# Side-chain chemistry at an antibody interface with signal peptidase I

Binding a charged protein surface means displacing water from groups that are well solvated already. The site considered here, on signal peptidase I from *Geoalkalibacter subterraneus*, poses this problem to an antibody Fv: its loops, strands and helices mix acidic and basic side chains with exposed nonpolar ones. All structures and effects on binding described below come from computation, and none from experiment.

Target sequence: MPYTLFVIDKKDTSVALGDFVAFYADERTRPWFEPGTLMIKEVRATAGDRIRIEKGQMFINDAEVDYGRIDPEVVSKIEEKKKVTPSFDREMVLEEMRFWVMGNQPRTFDSRYWGPISSEQIVGQAYPLF

Starting Fv: VH: DVQLQESGPSLVKPSQTLSLTCSVTGDSITRNAWSWIRKFPGNRLEYMGYVTYRGRTRYNPSLKSRISITRDTSKNQYYLDLNSVTTEDTATYYCANFGLQYWGQGTLVTVSA VL: DIVLTQSPATLSVTPGNSVSLSCRASQSVDGPRHWYQQKSHESPRLLIKYVAVRESGIPSRFRGRGRGTRFRLSINSVETEDFGMYFCQQSDDHLKTFGGGTKLEIK

Co-folded model of the target and the binder:
């Protein structure tokens, strides 16, 4: 995630494709982030969208995604801490109340590694300051 | 701010359907998902299920085909129907948002002959 | 199904003393985990969200921590308004579950 300042609108918890959302991390980000850590990511998929990760490349509705590769250095760090070789290959259709969130850099720690967030984790829409 | 208020009968006979209404003010029910929870005598809480902003539902498996959660977006209300009740369904019933941050006041429903 | 087991069931304490409430999950929980307070004739009130984040307006004497299958709620220097029921809750798969509760009462 680039280091951009954001304003969070806590009164606007609506979520649309392409929005930046602020949300609380849950247990899936341990040990790198504690549950309750505030994160901001872009919504790249919503309910009904099909997520497929195949041979380390992510597709949303059969289209390749920018920064959609599983990053080898992130995988290496997960292997080190969890003592297993993870697999991120998957195919799923997002259910309601689930959102696929991503950063805009190859090594962003996002839904590629820990899956979708729940709508209950959302604090509000985030707006970049430029 | 969001407020929730339960309404419905306080006494229901066994084998009948328990029907409750949750009235929501301060936000549109189409912008969130909404829950029903109940508290039994003895202070046990049970999450019953939810309805999404698109009207889809998901229910606690222990309630299976007995439960129905519906909504009326024009009235900004959502509803609980629990069929074939027994005395074991006696509880205080709460409506709440999906994240369980905002709760109604609760309504005690007694199931008795 | 994830079962949350709270202990103790009842905790008797003199105001001013500190207490700790335990919640154990039957398996590791990946999703949100929270603590609720419920006083007589009131609705549940969210105290601690995401294991350790206090809800707005919650006094700093309430603290949460934990990971894996266990999480705890601590109350430092219990005040008379703190007496009531305490429930842990988890949301691993959107179908939420609650612990059986701990009653905090005056000794």

Numbering runs sequentially along each chain and follows no antibody scheme. Each trial modifies the baseline, meaning the best design so far, and is judged against it.

## The light-chain face and neighbouring heavy-chain positions

Trial 1 makes the light-chain replacements Lys49Asn + Ser91Ala, and predicted affinity is far lower. In the baseline, framework Lys49 lies against target Tyr24, while Ser91 in CDR-L3 hydrogen-bonds to target Glu120. Asparagine has less reach than lysine, and alanine has no hydroxyl. Either loss could matter, but the variant cannot be placed reliably on the target, so its contacts are unknown.

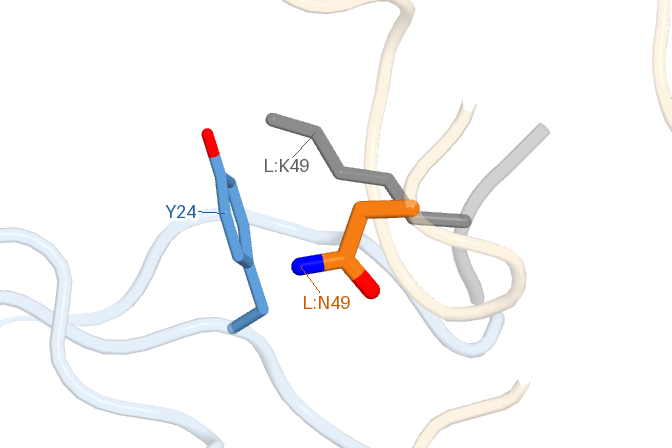
Light-chain Lys49Asn beside target Tyr24, with the old side chain in gray, the new one in orange and the target in blue. These views use one predicted model apiece and draw its polar contacts as dashes; the text follows the consensus of the predictions, so the two can differ.

In trial 2, light-chain Val29Phe + Gly31Leu underperforms badly in silico. Both original CDR-L1 residues graze target Glu27, and the glycine also grazes target Asp26. No dependable binding geometry emerges for the variant, perhaps because the loop has no room for the added bulk.

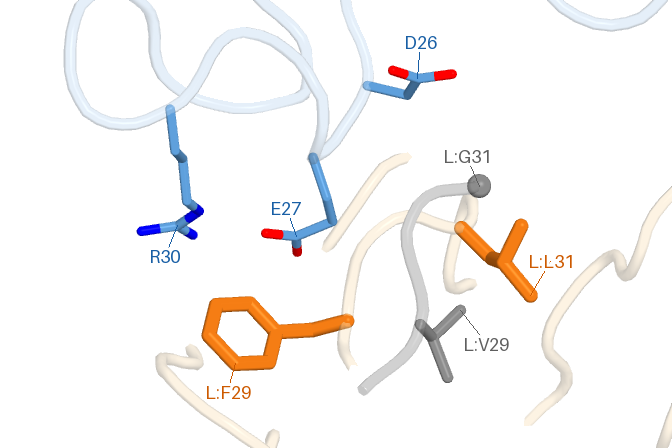
Light-chain Val29Phe + Gly31Leu with target Asp26, Glu27 and Arg30.

Trial 3, heavy-chain Arg58Gln + light-chain Tyr50Arg, is expected to give a much weaker binder. The original CDR-H2 arginine only brushes target Glu95. The CDR-L2 tyrosine, however, rests against target Tyr24, Gly36 and Gln121 and hydrogen-bonds to the backbone of target Glu120. Its loss is the likelier cause, although the replacements are not separated and the new complex is too uncertain to inspect.

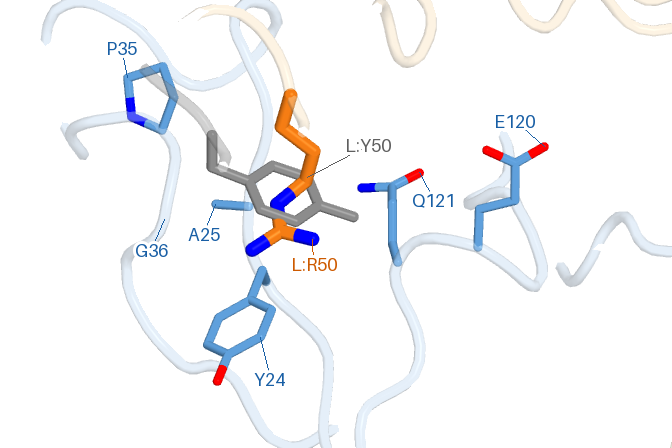
Light-chain Tyr50Arg among target Tyr24, Gly36, Glu120 and Gln121.

With heavy-chain Gly99Ser + light-chain Gly31Pro in trial 4, the modelled interface deteriorates sharply. The CDR-H3 position remains at the fringe of target Glu120. In CDR-L1, light-chain Asp30 loses its backbone hydrogen bond to target Glu27 and now has its negative charge near that residue, while light-chain Pro32 loses its packing against target Glu120. Proline's restricted backbone may distort the loop, though the serine could contribute.

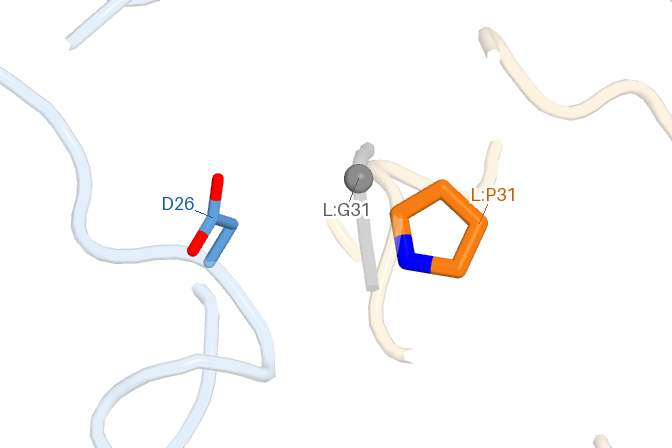
Light-chain Gly31Pro near target Asp26.

Trial 5 tests light-chain Ser91Tyr alone, and predicted affinity falls far below the baseline. The serine's hydrogen bond to target Glu120 comes from a hydroxyl close to the backbone. Tyrosine carries its hydroxyl beyond a large ring that probably does not fit, although there is no trustworthy model of the complex to confirm this.

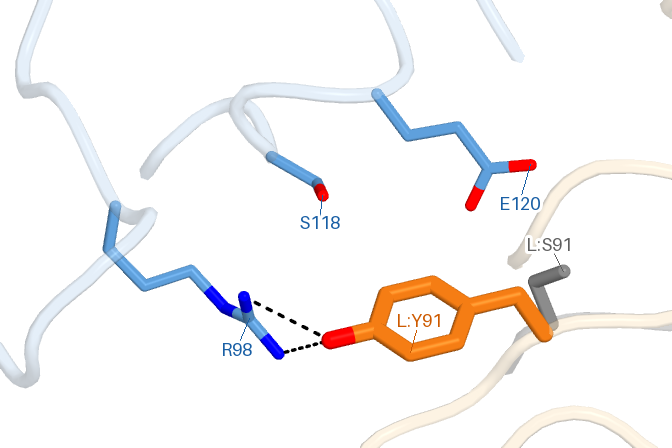
Light-chain Ser91Tyr with target Arg98, Ser118 and Glu120.

## The heavy-chain loops over target Glu96 and Met97

Trial 6 introduces heavy-chain Ala33Gly + Arg56Gly, which outperforms the baseline in silico. Ala33 in CDR-H1 sits against target Met97, and Arg56 in CDR-H2 against target Glu96; the glycines scarcely reach either. The contacts do not explain the gain, though extra backbone freedom might ease the fit of these loops. Both replacements are carried forward.

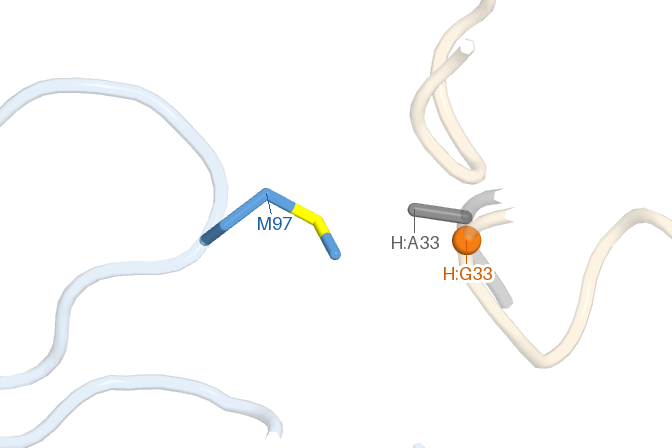
Heavy-chain Ala33Gly beside target Met97.

## The light-chain loops around target Tyr24 and Glu27

In trial 7, light-chain Asp30Glu + Val51Thr improves the modelled interface. In CDR-L1, Glu30 keeps the backbone hydrogen bond to target Glu27 and the packing against target Arg28, and adds a backbone bond to the latter. In CDR-L2, Thr51 exchanges valine's contact with target Pro35 for a hydrogen bond to target Glu27. Light-chain Pro32 also settles against target Asp26. Better pairing with this polar stretch plausibly explains the result, and both replacements enter the baseline.

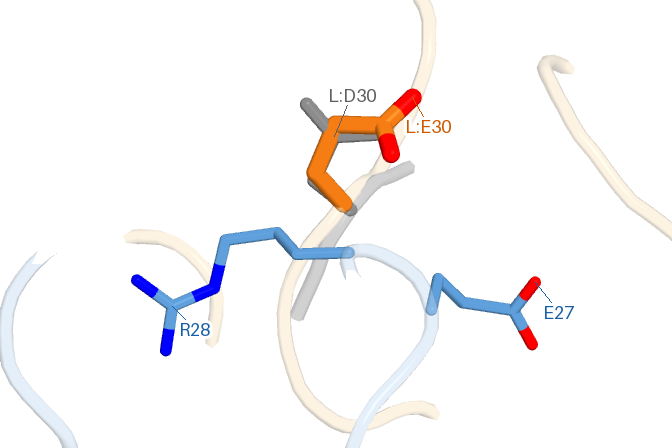
Light-chain Asp30Glu with target Glu27 and Arg28.

Light-chain Thr51Ser, in trial 8, lowers predicted affinity. Serine retains a hydroxyl but loses the hydrogen bond to target Glu27. The recently gained contacts with target Arg28 and Asp26 disappear too, as does the packing of light-chain His94 against target Met97. Threonine's methyl group may orient its hydroxyl, a combination that neither valine nor serine offers.

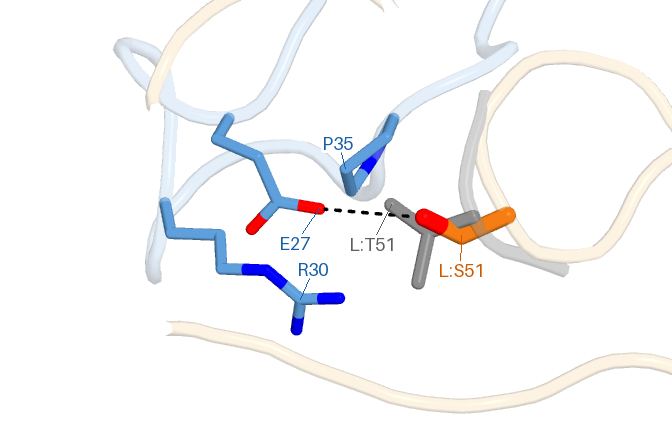
Light-chain Thr51Ser with target Glu27, Arg30 and Pro35.

Trial 9, light-chain Tyr50Pro, underperforms by a wide margin in silico. The baseline tyrosine spans target Tyr24, Pro35, Gly36 and Gln121 and bonds to the backbone of target Glu120. Proline reaches only the first of these. Some packing appears nearby, but CDR-L1 loses contacts with target Asp26, Arg28 and Glu120, suggesting that the ring also supports the adjacent loop.

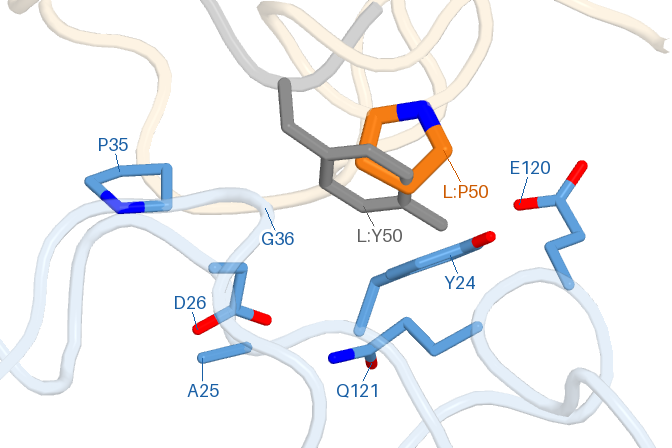
Light-chain Tyr50Pro among target Tyr24, Pro35, Gly36, Glu120 and Gln121.

Trial 10 makes light-chain Tyr50Arg on its own, and the variant is expected to be a far weaker binder. No credible bound arrangement is found. Arginine is long, but its flexible, charged side chain apparently cannot reproduce the ring's broad packing. This replacement alone could therefore account for trial 3.

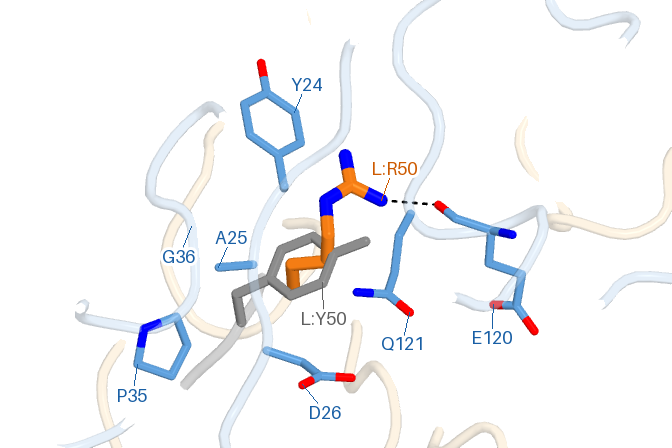
Light-chain Tyr50Arg with target Tyr24, Asp26, Pro35, Gly36, Glu120 and Gln121.

## The surface around target Met97 and its flanks

In trial 11, heavy-chain Asn32Ser + Phe98His makes the modelled interface deteriorate. The CDR-H1 position loses a faint contact with target Thr13. In CDR-H3, histidine still lies against target Met97 and Glu120, but its smaller, more polar ring may suit methionine less well. Light-chain His94 also shifts from target Met97 and Ser118 toward Glu95, so the cause need not be local.

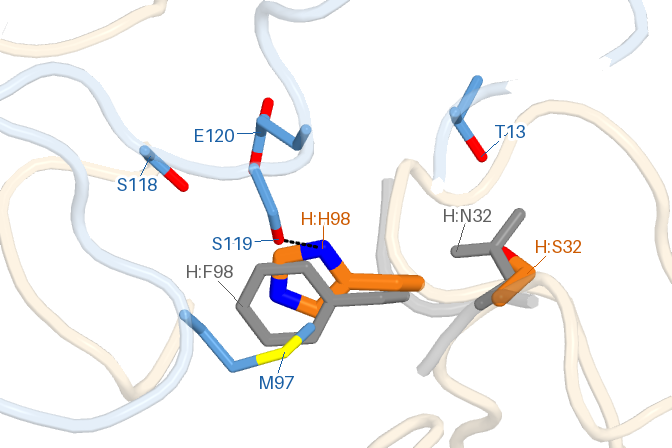
Heavy-chain Asn32Ser + Phe98His with target Thr13, Met97 and Glu120.

Trial 12 combines heavy-chain Arg31Asn + Thr52Tyr, and predicted affinity is lower. The neutral asparagine gives up a CDR-H1 salt bridge to target Asp12. In CDR-H2, tyrosine preserves packing against target Glu96 and Met97 but loses threonine's hydrogen bond to that glutamate. Light-chain His94 shifts as in trial 11. Depriving either target carboxylate of its partner could explain the decline.

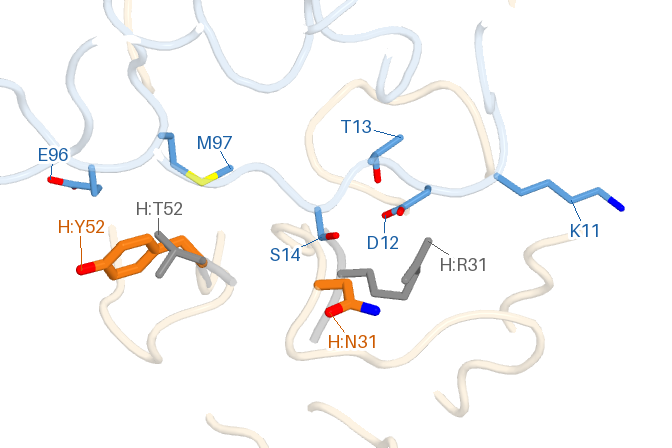
Heavy-chain Arg31Asn + Thr52Tyr with target Asp12, Thr13, Glu96 and Met97.

Heavy-chain Phe98Gly + light-chain Arg33Gln, in trial 13, severely underperforms in silico. The first replacement removes the ring that covers target Met97 and Glu120, and the second removes the CDR-L1 charge that forms a salt bridge with target Glu27. The resulting complex is unresolved, and the two losses cannot be weighed separately.

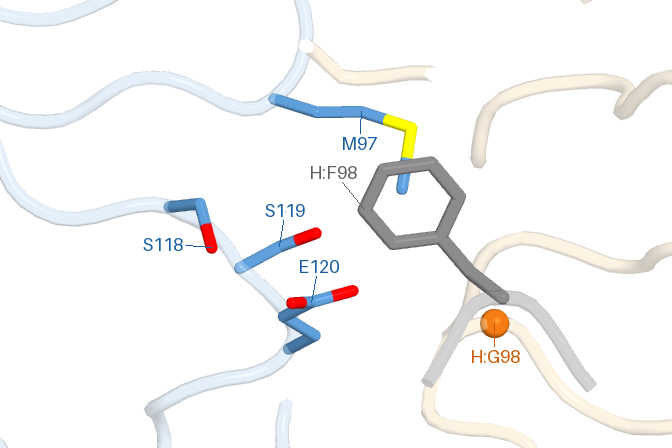
Heavy-chain Phe98Gly with target Met97, Ser118, Ser119 and Glu120.

Trial 14, light-chain His94Asn, is expected to yield a stronger binder. The CDR-L3 histidine leans on target Met97 and Arg98 and hydrogen-bonds to target Arg98 and Ser118. Asparagine instead bonds to target Glu95, Arg98 and the backbone of Glu96. Its compact amide, both donor and acceptor, seems well matched to this stretch of mixed charge.

Heavy-chain Tyr50 also gains a hydrogen bond to target Glu95. The gain comes even though light-chain Asp93 approaches that same negative charge and light-chain Tyr50 loses its bond to the backbone of target Glu120. The asparagine joins the baseline.

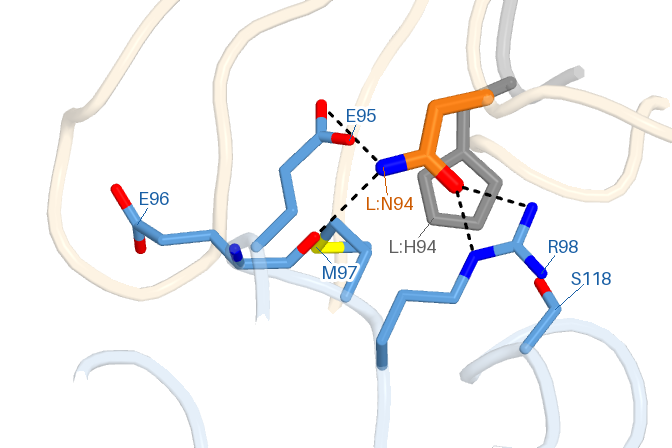
Light-chain His94Asn with target Glu95, Glu96, Met97, Arg98 and Ser118.

With heavy-chain Tyr53Trp in trial 15, predicted affinity is essentially unchanged. Either ring at this CDR-H2 position covers target Met97 and Phe99. Tryptophan also reaches target Ser119, with no evident net benefit, and the baseline keeps tyrosine.

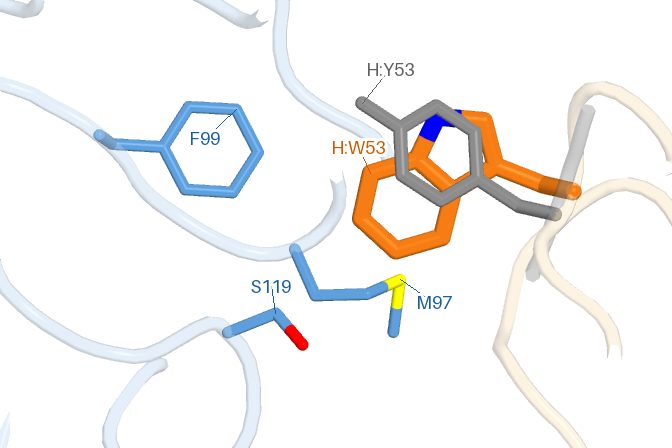
Heavy-chain Tyr53Trp with target Met97, Phe99 and Ser119.

In trial 16, heavy-chain Arg54Tyr + light-chain Gly31Asp gives much lower predicted affinity. In the baseline, the CDR-H2 arginine lies along target Glu96, and the glycine skims target Asp26 and Glu27. The variant has no reliable placement, but electrostatics offers a possible reason: a positive charge is removed beside one acidic patch and a negative charge added beside another.

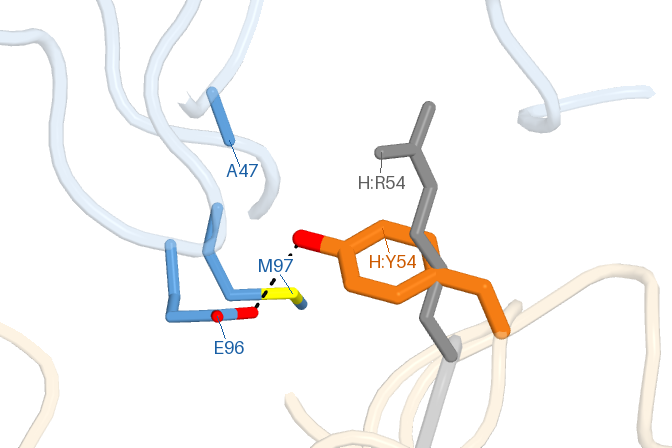
Heavy-chain Arg54Tyr with target Ala47, Glu96 and Met97.

Trial 17 makes light-chain Pro32Asn + Asn94Glu, and the modelled interface deteriorates greatly. In CDR-L1, proline's packing against target Asp26, Glu120 and Gln121 gives way to a hydrogen bond with Glu120. In CDR-L3, glutamate forms a salt bridge with target Arg98 but cannot donate asparagine's hydrogen bonds to target Glu95 and Glu96. Although some contacts appear elsewhere, heavy-chain Tyr50 and light-chain Glu30 and His34 lose bonds to target Glu95, Arg28 and Glu120, respectively. The new interactions apparently fail to offset this wider disruption.

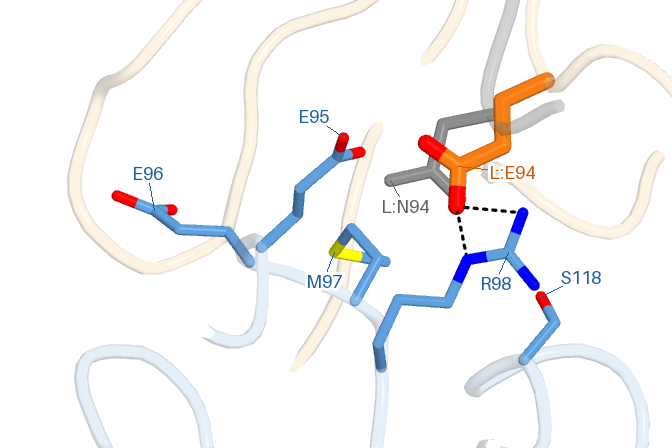
Light-chain Asn94Glu with target Glu95, Glu96, Met97, Arg98 and Ser118.

## The interface as a whole

The best design is the baseline established in trial 14, which far outperforms the starting Fv in silico. It carries heavy-chain Ala33Gly + Arg56Gly and light-chain Asp30Glu + Val51Thr + His94Asn.

Final Fv: VH: DVQLQESGPSLVKPSQTLSLTCSVTGDSITRNGWSWIRKFPGNRLEYMGYVTYRGGTRYNPSLKSRISITRDTSKNQYYLDLNSVTTEDTATYYCANFGLQYWGQGTLVTVSA VL: DIVLTQSPATLSVTPGNSVSLSCRASQSVEGPRHWYQQKSHESPRLLIKYTAVRESGIPSRFRGRGRGTRFRLSINSVETEDFGMYFCQQSDDNLKTFGGGTKLEIK

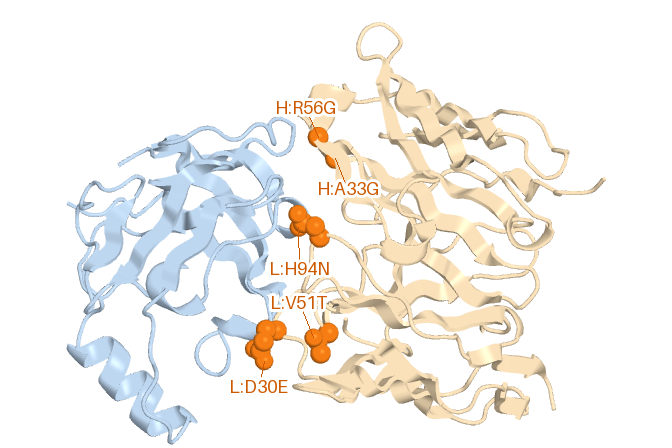
The final complex, with the target in pale blue, the binder in pale orange and side chains that differ from the start as orange spheres.

The predictions favor a binder that combines aromatic packing with closely fitted partners for the target's carboxylates. Single replacements give the clearest evidence, all of it in the light chain apart from one neutral exchange. They support light-chain Tyr50 across target Tyr24, Pro35, Gly36 and Gln121, a branched hydroxyl at light-chain position 51 for target Glu27, a small serine at light-chain position 91 for target Glu120, and a neutral amide at light-chain position 94 between target Glu95 and Arg98. At heavy-chain position 53, tyrosine and tryptophan serve about equally well.

Paired replacements give more tentative guidance. They favor heavy-chain Phe98 against target Met97, light-chain Pro32 against target Glu120, and heavy-chain Thr52 as a donor to target Glu96. They also favor arginines facing acidic residues at heavy-chain positions 31 and 54 and light-chain position 33. Light-chain Glu30 and the glycines at heavy-chain positions 33 and 56 are supported only in the combinations tested.

The predictions argue against removing the light-chain Tyr50 ring, crowding light-chain position 91, or adding acidic side chains directly beside target carboxylates. Light-chain Gly31 is probably best retained, since every pair that replaces it is computed to bind far more weakly.